The target is a cation:proton antiporter regulatory subunit from Actinomycetes.

Target sequence: MKVDETDLPGFGRRKDFVTASGRRIGVVELREGRTELIVSTWDDPDTCQASIALTGDEAVTLGNLLGGQHLAMTLTEAHRDIPGIVTRQFSIAADSPFQNQPMGKAQIRTRCGVSIVAIMREGEVVPSPAPDVVLHPGDLLVAVGTQQGLDSAASILRNG

Starting minibinder sequence: SSKRIAQLAEVLLALFREILDILETNLKIDPDSPEYQEQVERLASNFFRFMKEEYRRELEEERQ

Folding the sequences together gives this model.
């Protein structure tokens, strides 16, 4: 699938593509790092139905959600035939006790048998993060463990 | 493209290393057992399958 790029002189740059369902979706990169999320009408991919302005932080969050879901599905497929193993995603909320703390402070490996195999950050995959990496709001942790371990880890990351 | 493949490989290898650790430490499967060796073989096969699929996907994208 090819992404189309269009300069909008004096305004910004549009990047979009046509989905399998026939709608055009994409973003308009505006000045000063602002982003608009766009979607076409159902019956005309060249007519905009909606334009949603996103802050920089909102755009990063959406990018991490989309990339994290794809990665989690890929990893799940990669271990589907291994009994007892589950992959799950965890977001770091602004009010998490682990915001701006080293990842290792949660001790989810030793407490739950859960390993973080990647972090989605600013639209990028950070593989094999070290325990001293500092967690930021909007980070999406991609974790592997047993079902019970992951349930425990979810409680720890939310509540401390 | 080649950055995407390298990143996938790195994440898959990290995933498989952690799975093997979980099998041993949490699920208590003896690393010397046939059961553990069977999972090692499954993970290796899965790694090659995913790398082949990603290379195939990259080639298709370059033709467009």
């Amino acid at each position: 699938m090819k992404v189309d790029e269009t300069d909008l002189p004096g305004f910004g740059r549009r990047k979009d593509f046509v989905t399998a369902s026939g709608r055009r979706i994409g973003v308009v990169e505006l000045r000063e790092g602002r982003t608009e999320l766009i979607v076409s009408t159902w019956d005309d991919p060249d007519t905009c139905q909606a334009s949603i302005a996103l802050t920089g932080d909102e755009a990063v969050t959406l990018g991490n959600l989309l990339g994290g879901q794809h990665l989690a599905m890929t990893l799940t497929e990669a271990h589907r035939d291994i009994p007892g193993i589950v992959t799950r995603q965890f977001s770091i909320a602004a009010d998490s006790p682990f915001q701006n703390q080293p990842m290792g402070k949660a001790q989810i490996r030793t407490r739950c048998g859960v390993s973080i195999v990647a972090i989605m950050r600013e639209g990028e995959v950070v593989p094999s993060p070290a325990p001293d990496v500092v967690l930021h709001p909007g980070d999406l942790l991609v974790a592997v463990g047993t079902q019970q371990g992951l349930d425990s880890a979810a409680s720890i990351l939310r509540n401390g | 493209s080649s950055k995407r493949i390298a990143q996938l490989a790195e994440v898959l290898l990290a995933l498989f290393r952690e799975i093997l650790d979980i099998l041993e430490t949490n699920l208590k499967i003896d690393p010397d057992s046939p059961e553990y060796q069977e999972q090692v073989e499954r993970l290796a096969s899965n790694f090659f399958r995913f790398m082949k699929e990603e290379y195939r996907r990259e080639l298709e994208e370059e033709r467009q």

All structures and binding effects described here are computed predictions, and none has been measured.

The first variant combines V11I, L15M and E18D on the binder's first helix, and is predicted to raise binding. Ile11 keeps valine's contacts with target Leu75 and Pro127 and adds Leu71 and Val117. Met15 likewise reaches target Val117 while retaining Leu75, His79 and Val144. The shorter Asp18 preserves the salt bridge to target Arg109 and the hydrogen bond to Ser115. Fuller hydrophobic packing may explain the gain, although no single mutation can be credited. This variant becomes the baseline.

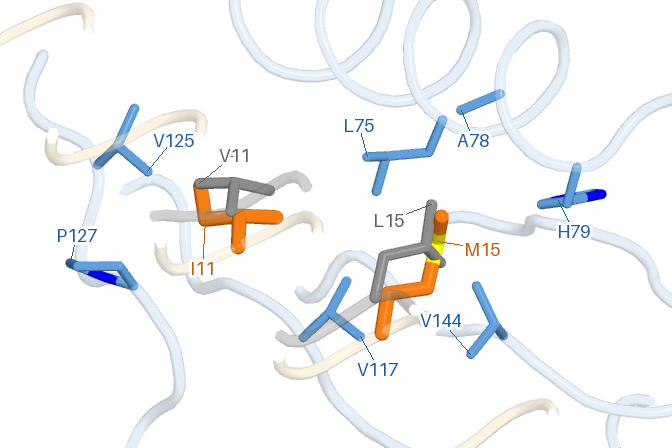
V11I and L15M near target Leu75, Val117 and Pro127, with old side chains in gray, new ones in orange and target residues in blue. Throughout, dashed lines are the polar contacts of just the one model drawn; some don't hold up in repeat predictions, and the text doesn't count them.

Pairing I22M with L23I gives a large predicted regression from the baseline. Met22 exchanges isoleucine's contact with target Gly113 for Ile85, Ser115 and Gly145, while Ile23 keeps target Ile82 but loses Ile85. Binder Asp21 also loses its salt bridge to target Arg109, and binder Leu27 leaves target Thr146, suggesting that the new shapes unsettle this end of the helix. Neither mutation is kept.

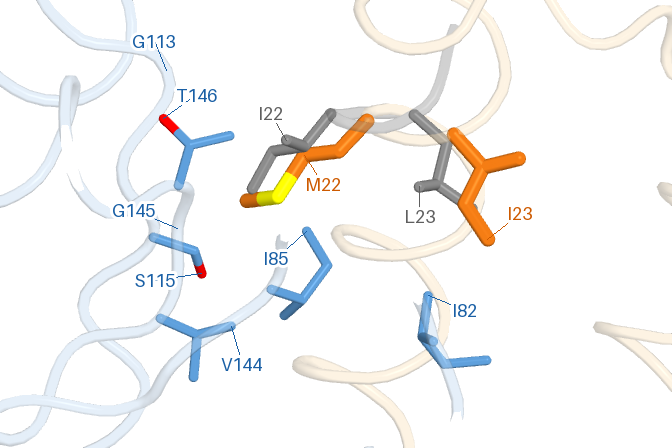
I22M and L23I beside target Ile82, Ile85, Gly113 and Ser115.

The variant with E10F and L27N is expected to leave the binder less able to bind. Phe10 adds target Ser128 to the existing Pro127 contact, but binder Ile11 loses target Val117. The polar Asn27 only grazes target Thr146, against which leucine rests. Either loss of packing could be responsible, and the baseline stands.

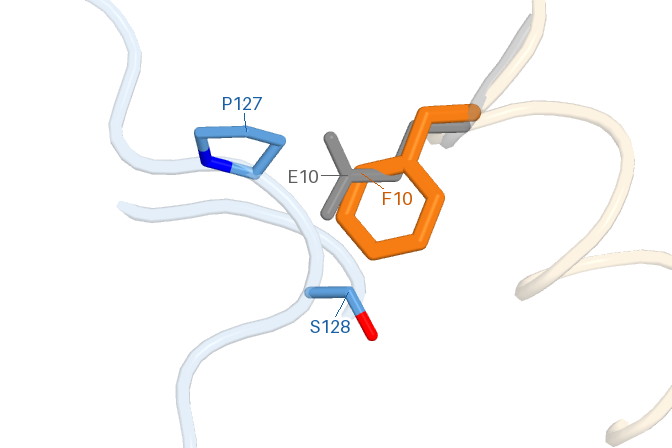
E10F beside target Pro127 and Ser128.

Here E10R and L43T lower predicted binding. Arg10 lies against target Pro127 as glutamate does, whereas the smaller Thr43, on the second helix, all but loses leucine's contact with target Ile82. Binder Arg42 also leaves that residue, and binder Asn46 loses its hydrogen bond to target Asp81. A looser second helix may outweigh the new contacts made by the first, and the pair is discarded.

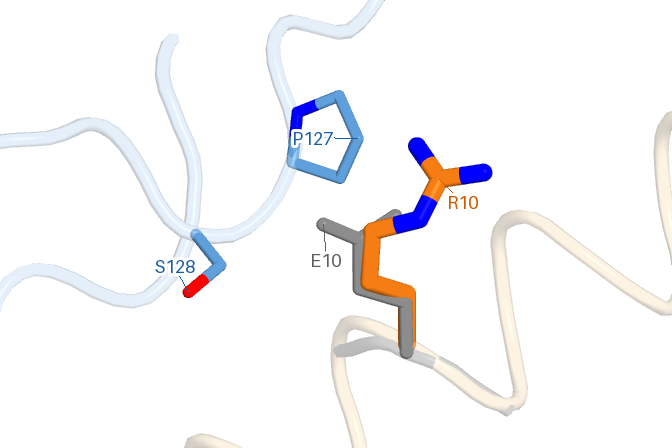
E10R with target Pro127 and Ser128.

Combining E10K with L23I brings essentially no predicted change from the baseline, which is retained. Lys10 keeps target Pro127 and adds Ser128, while Ile23 again gives up target Ile85. Because L23I is tolerated here, I22M is the likelier cause of the earlier large loss, although neither is tested alone.

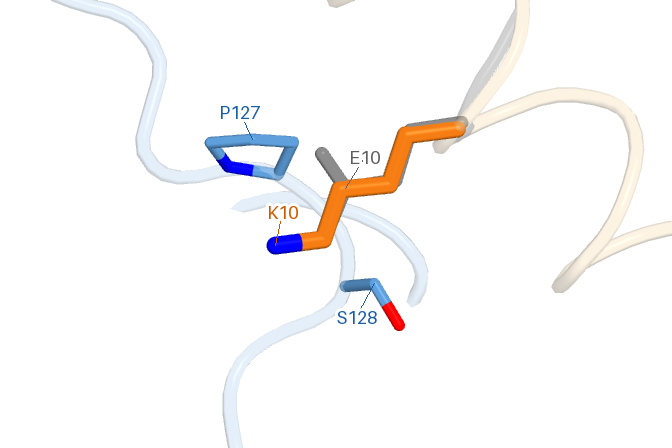
E10K next to target Pro127 and Ser128.

The A14I, I22P and L43Y variant is predicted to be far less able to bind and is set aside. In the baseline, Ala14 skims target Ser128, Ile22 meets target Gly113 and Leu43 meets target Ile82. The variant cannot be placed reliably on the target, so its contacts are unknown. Proline lacks the amide hydrogen needed for helical hydrogen bonding and may distort the first helix, though the two bulkier side chains could also contribute.

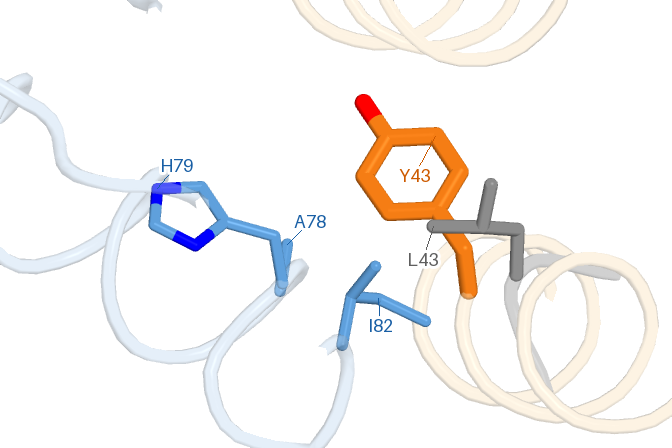
L43Y near target Ala78, His79 and Ile82, with the variant laid onto the baseline's pose.

Here E10A and N26R keep modelled binding about steady. Ala10 no longer reaches target Pro127. Arg26 settles against target Cys112 and Gly113, which asparagine only brushes, and hydrogen bonds to the backbone of target Thr110. The effects may cancel, or both may be small, and the baseline is unchanged.

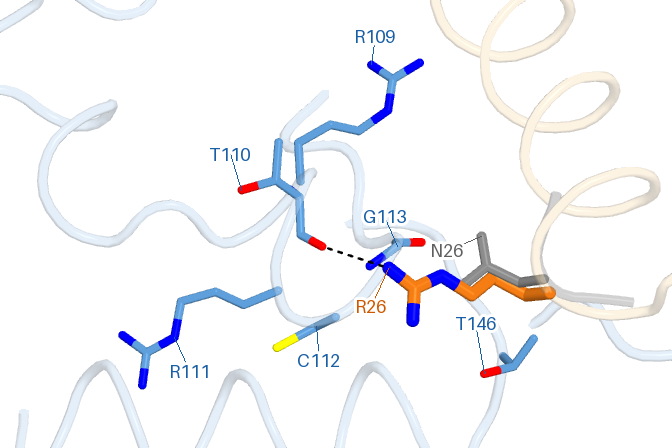
N26R near target Thr110, Cys112 and Gly113.

For M15L, N26H and R42N together, the prediction is a regression from the baseline. Leu15 touches the same target residues as methionine, although binder Ile11 loses target Val117, and His26 gains a firmer contact with target Gly113. Asn42 still meets target Asp81 but lacks arginine's hydrogen bond to its backbone and no longer reaches target Ile82. The shorter side chain at 42 is one plausible cause. None of the three is kept.

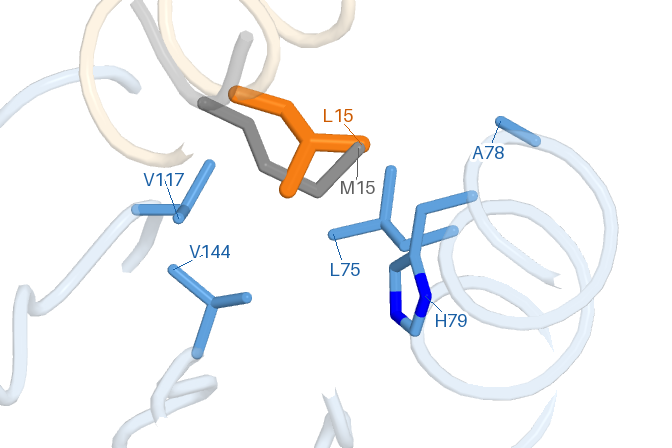
M15L among target Leu75, His79, Val117 and Val144.

The variant carrying A14T and F50Q is expected to leave the binder better able to bind. Where alanine scarcely reaches target Ser128, Thr14 packs against it and forms a hydrogen bond. The backbone of binder Glu10 now bonds to the same serine, and binder Ile11 gains target Ala118. Gln50 keeps target Ala78 but sheds phenylalanine's contacts with Thr74 and Glu77. The new hydrogen bonds offer a likely explanation, though the two mutations are not separated. Both enter the new baseline.

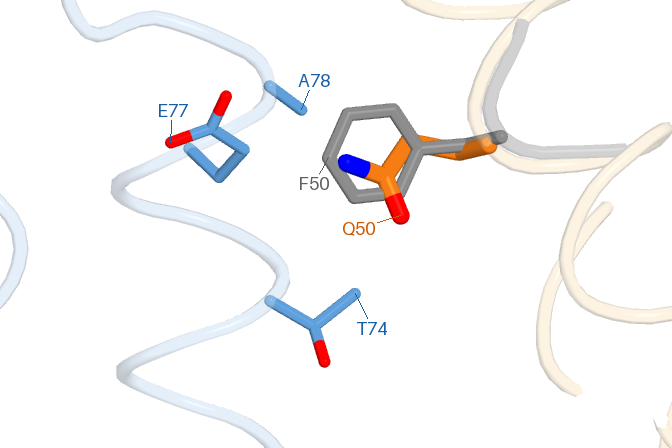
F50Q beside target Thr74, Glu77 and Ala78.

Here E10K, R42K and Q50L leave predicted binding roughly level and are not adopted. Lys10 preserves the hydrogen bond to target Ser128, which uses the binder's backbone. Lys42, long and positive like arginine, reproduces its contacts with target Asp81 and Ile82. Leu50 adds target Glu77 to the Ala78 contact without evident benefit.

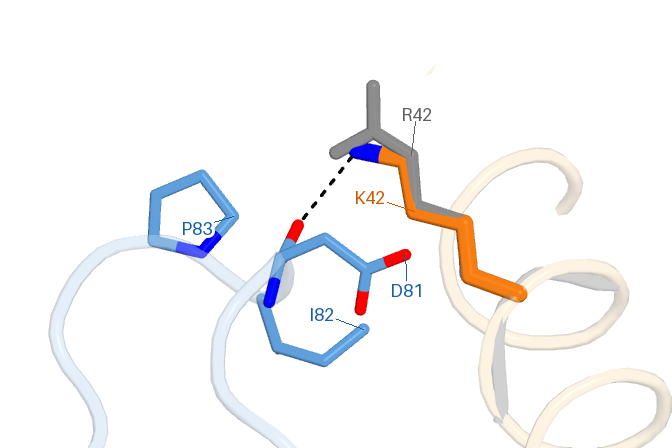
R42K beside target Asp81, Ile82 and Pro83.

R42K with N46E also amounts to no appreciable predicted change, so the baseline remains. Lys42 again stands in for arginine. Glu46 still rests on target Ala78 but loses asparagine's hydrogen bonds to that residue's backbone and to target Asp81, and it brings a negative charge close to target Glu77. The contacts do not explain why this is tolerated.

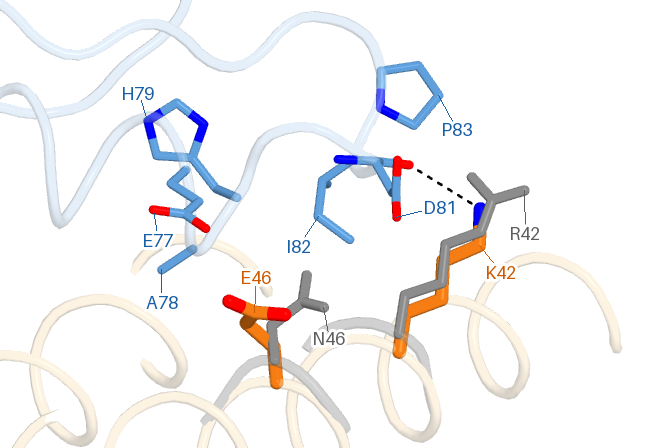
R42K and N46E near target Glu77, Ala78 and Asp81.

The I11D and Q39Y variant is predicted to be much less able to bind. Of isoleucine's target partners, Leu71, Leu75, Val117, Ala118 and Pro127, Asp11 retains only Leu71, and binder Glu10 loses its backbone bond to target Ser128. Tyr39 keeps glutamine's contact with target Ile82 and adds Pro83. Placing a carboxylate in a hydrophobic patch is probably the main cost, and the variant is dropped.

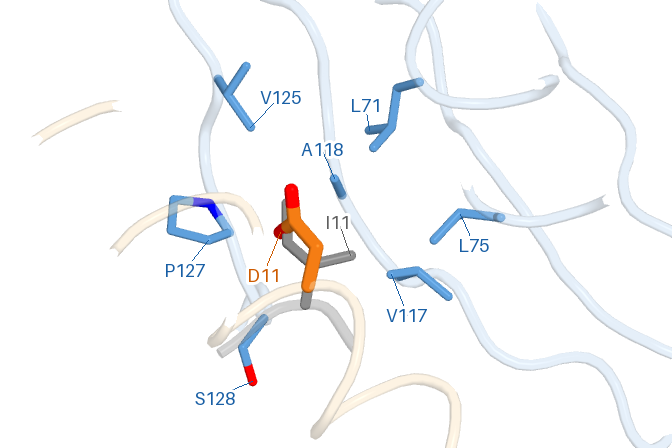
I11D among target Leu71, Leu75, Val117, Ala118 and Pro127.

Here M15H and D18G sharply lower computed binding. His15 loses methionine's contact with target His79, though it hydrogen bonds to target Thr87. Gly18 has no side chain to sustain the salt bridge to target Arg109 or the hydrogen bond to Ser115, and glycine also tends to destabilize helices. These losses may be compounded by a polar ring in a largely nonpolar site. The baseline is kept.

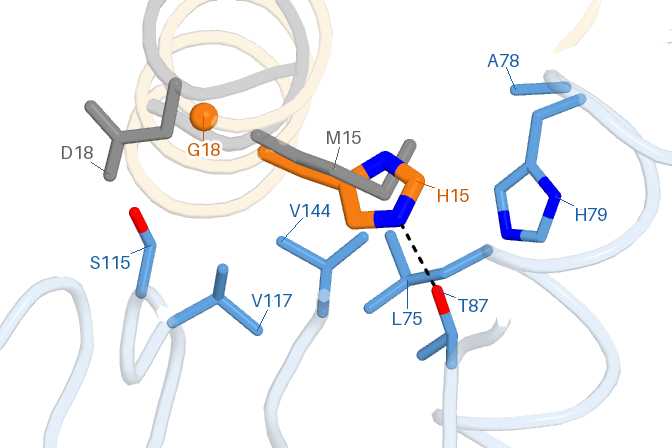
M15H and D18G near target His79, Thr87, Ser115 and Val117.

With E10L and R49D, the prediction is little change from the baseline, and neither is carried forward. Leu10 still lies against target Pro127 and Ser128 but loses the backbone hydrogen bond. Asp49 abandons arginine's salt bridge to target Glu77, and binder Asn46 loses its bond to target Asp81. These polar interactions appear dispensable in this setting.

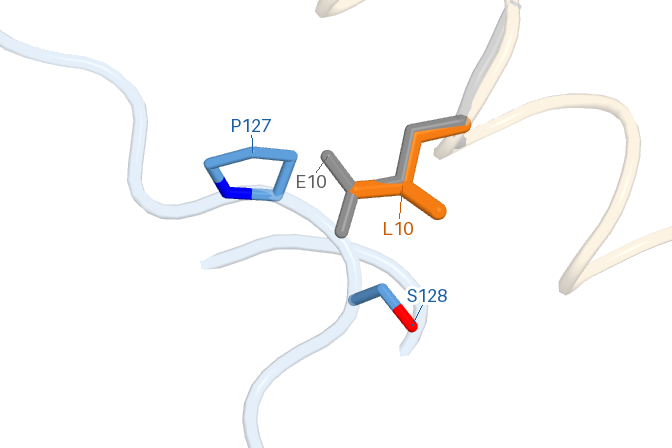
E10L alongside target Pro127 and Ser128.

The D18L, R42F and Q50M variant is expected to be far less able to bind. Leu18 touches target Arg109 and Ser115 but cannot form aspartate's salt bridge or hydrogen bond. Phe42 adds target His79 yet loses the bond to the Asp81 backbone, and Met50 regains target Thr74 and Glu77. Extra packing seems a poor substitute for these particular polar interactions, and the baseline stands.

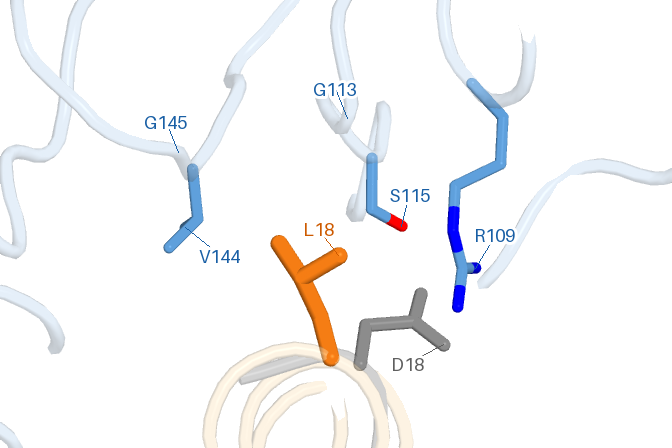
D18L beside target Arg109, Ser115 and Val144.

Here D18T, I19G and Q50P greatly lower predicted binding and are not retained. No dependable bound arrangement emerges, so any explanation rests on chemistry. Thr18 lacks the charge that pairs with target Arg109, Gly19 removes the side chain covering target His79 and Ile85, and Pro50 may disrupt the second helix where glutamine meets target Ala78.

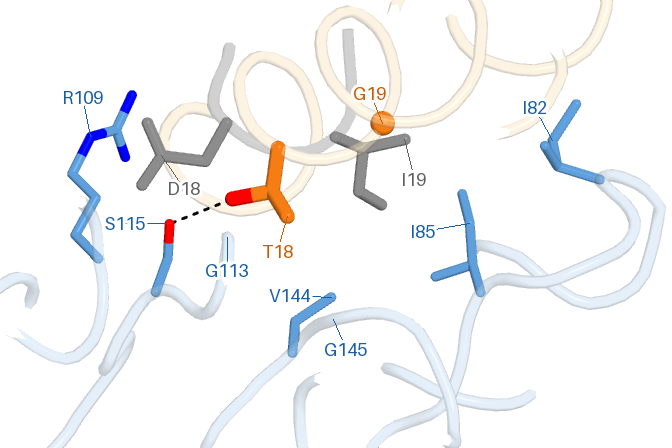
D18T and I19G near target Ile85, Arg109 and Ser115.

The best design overall is the ninth variant, which carries V11I, A14T, L15M, E18D and F50Q. It is predicted to bind better than the starting design, and its interface is modelled with confidence.

Final minibinder sequence: SSKRIAQLAEILLTMFRDILDILETNLKIDPDSPEYQEQVERLASNFFRQMKEEYRRELEEERQ

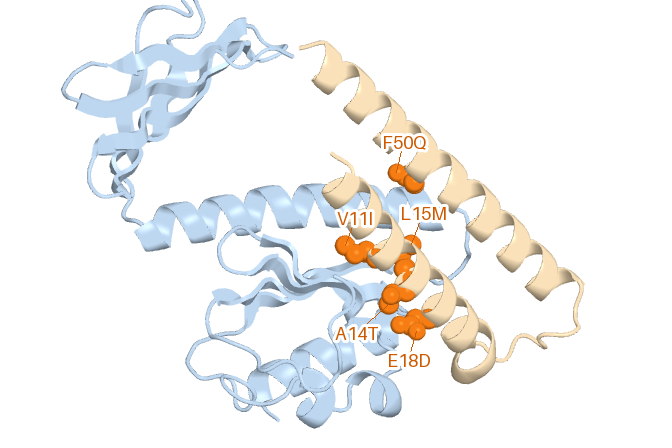
The final complex, with the target in pale blue, the binder in pale orange and side chains that differ from the start as orange spheres.

The predictions favor a binder whose first helix supplies a hydrophobic center flanked by specific polar contacts, although each preference is inferred from combined mutations. Binder positions 11 and 15 suit sizeable nonpolar side chains, here isoleucine and methionine, over target Leu75, Val117 and their neighbors. Binder Ile19, Ile22, Leu23 and Leu27 extend that surface. Position 18 favors an acid, here aspartate, that engages target Arg109 and Ser115, and position 14 suits a small hydroxyl-bearing residue facing target Ser128.

On the binder's second helix, the predictions favor arginine or lysine at 42 to reach the backbone of target Asp81, and leucine at 43 against target Ile82. Binder positions 10, 26, 46 and 49 appear more permissive, and position 50 does not need an aromatic ring. The changes to avoid are those found in the variants with the largest predicted losses, chiefly a charge at 11, removal of the acid at 18, methionine at 22, and glycine or proline within the binding helices.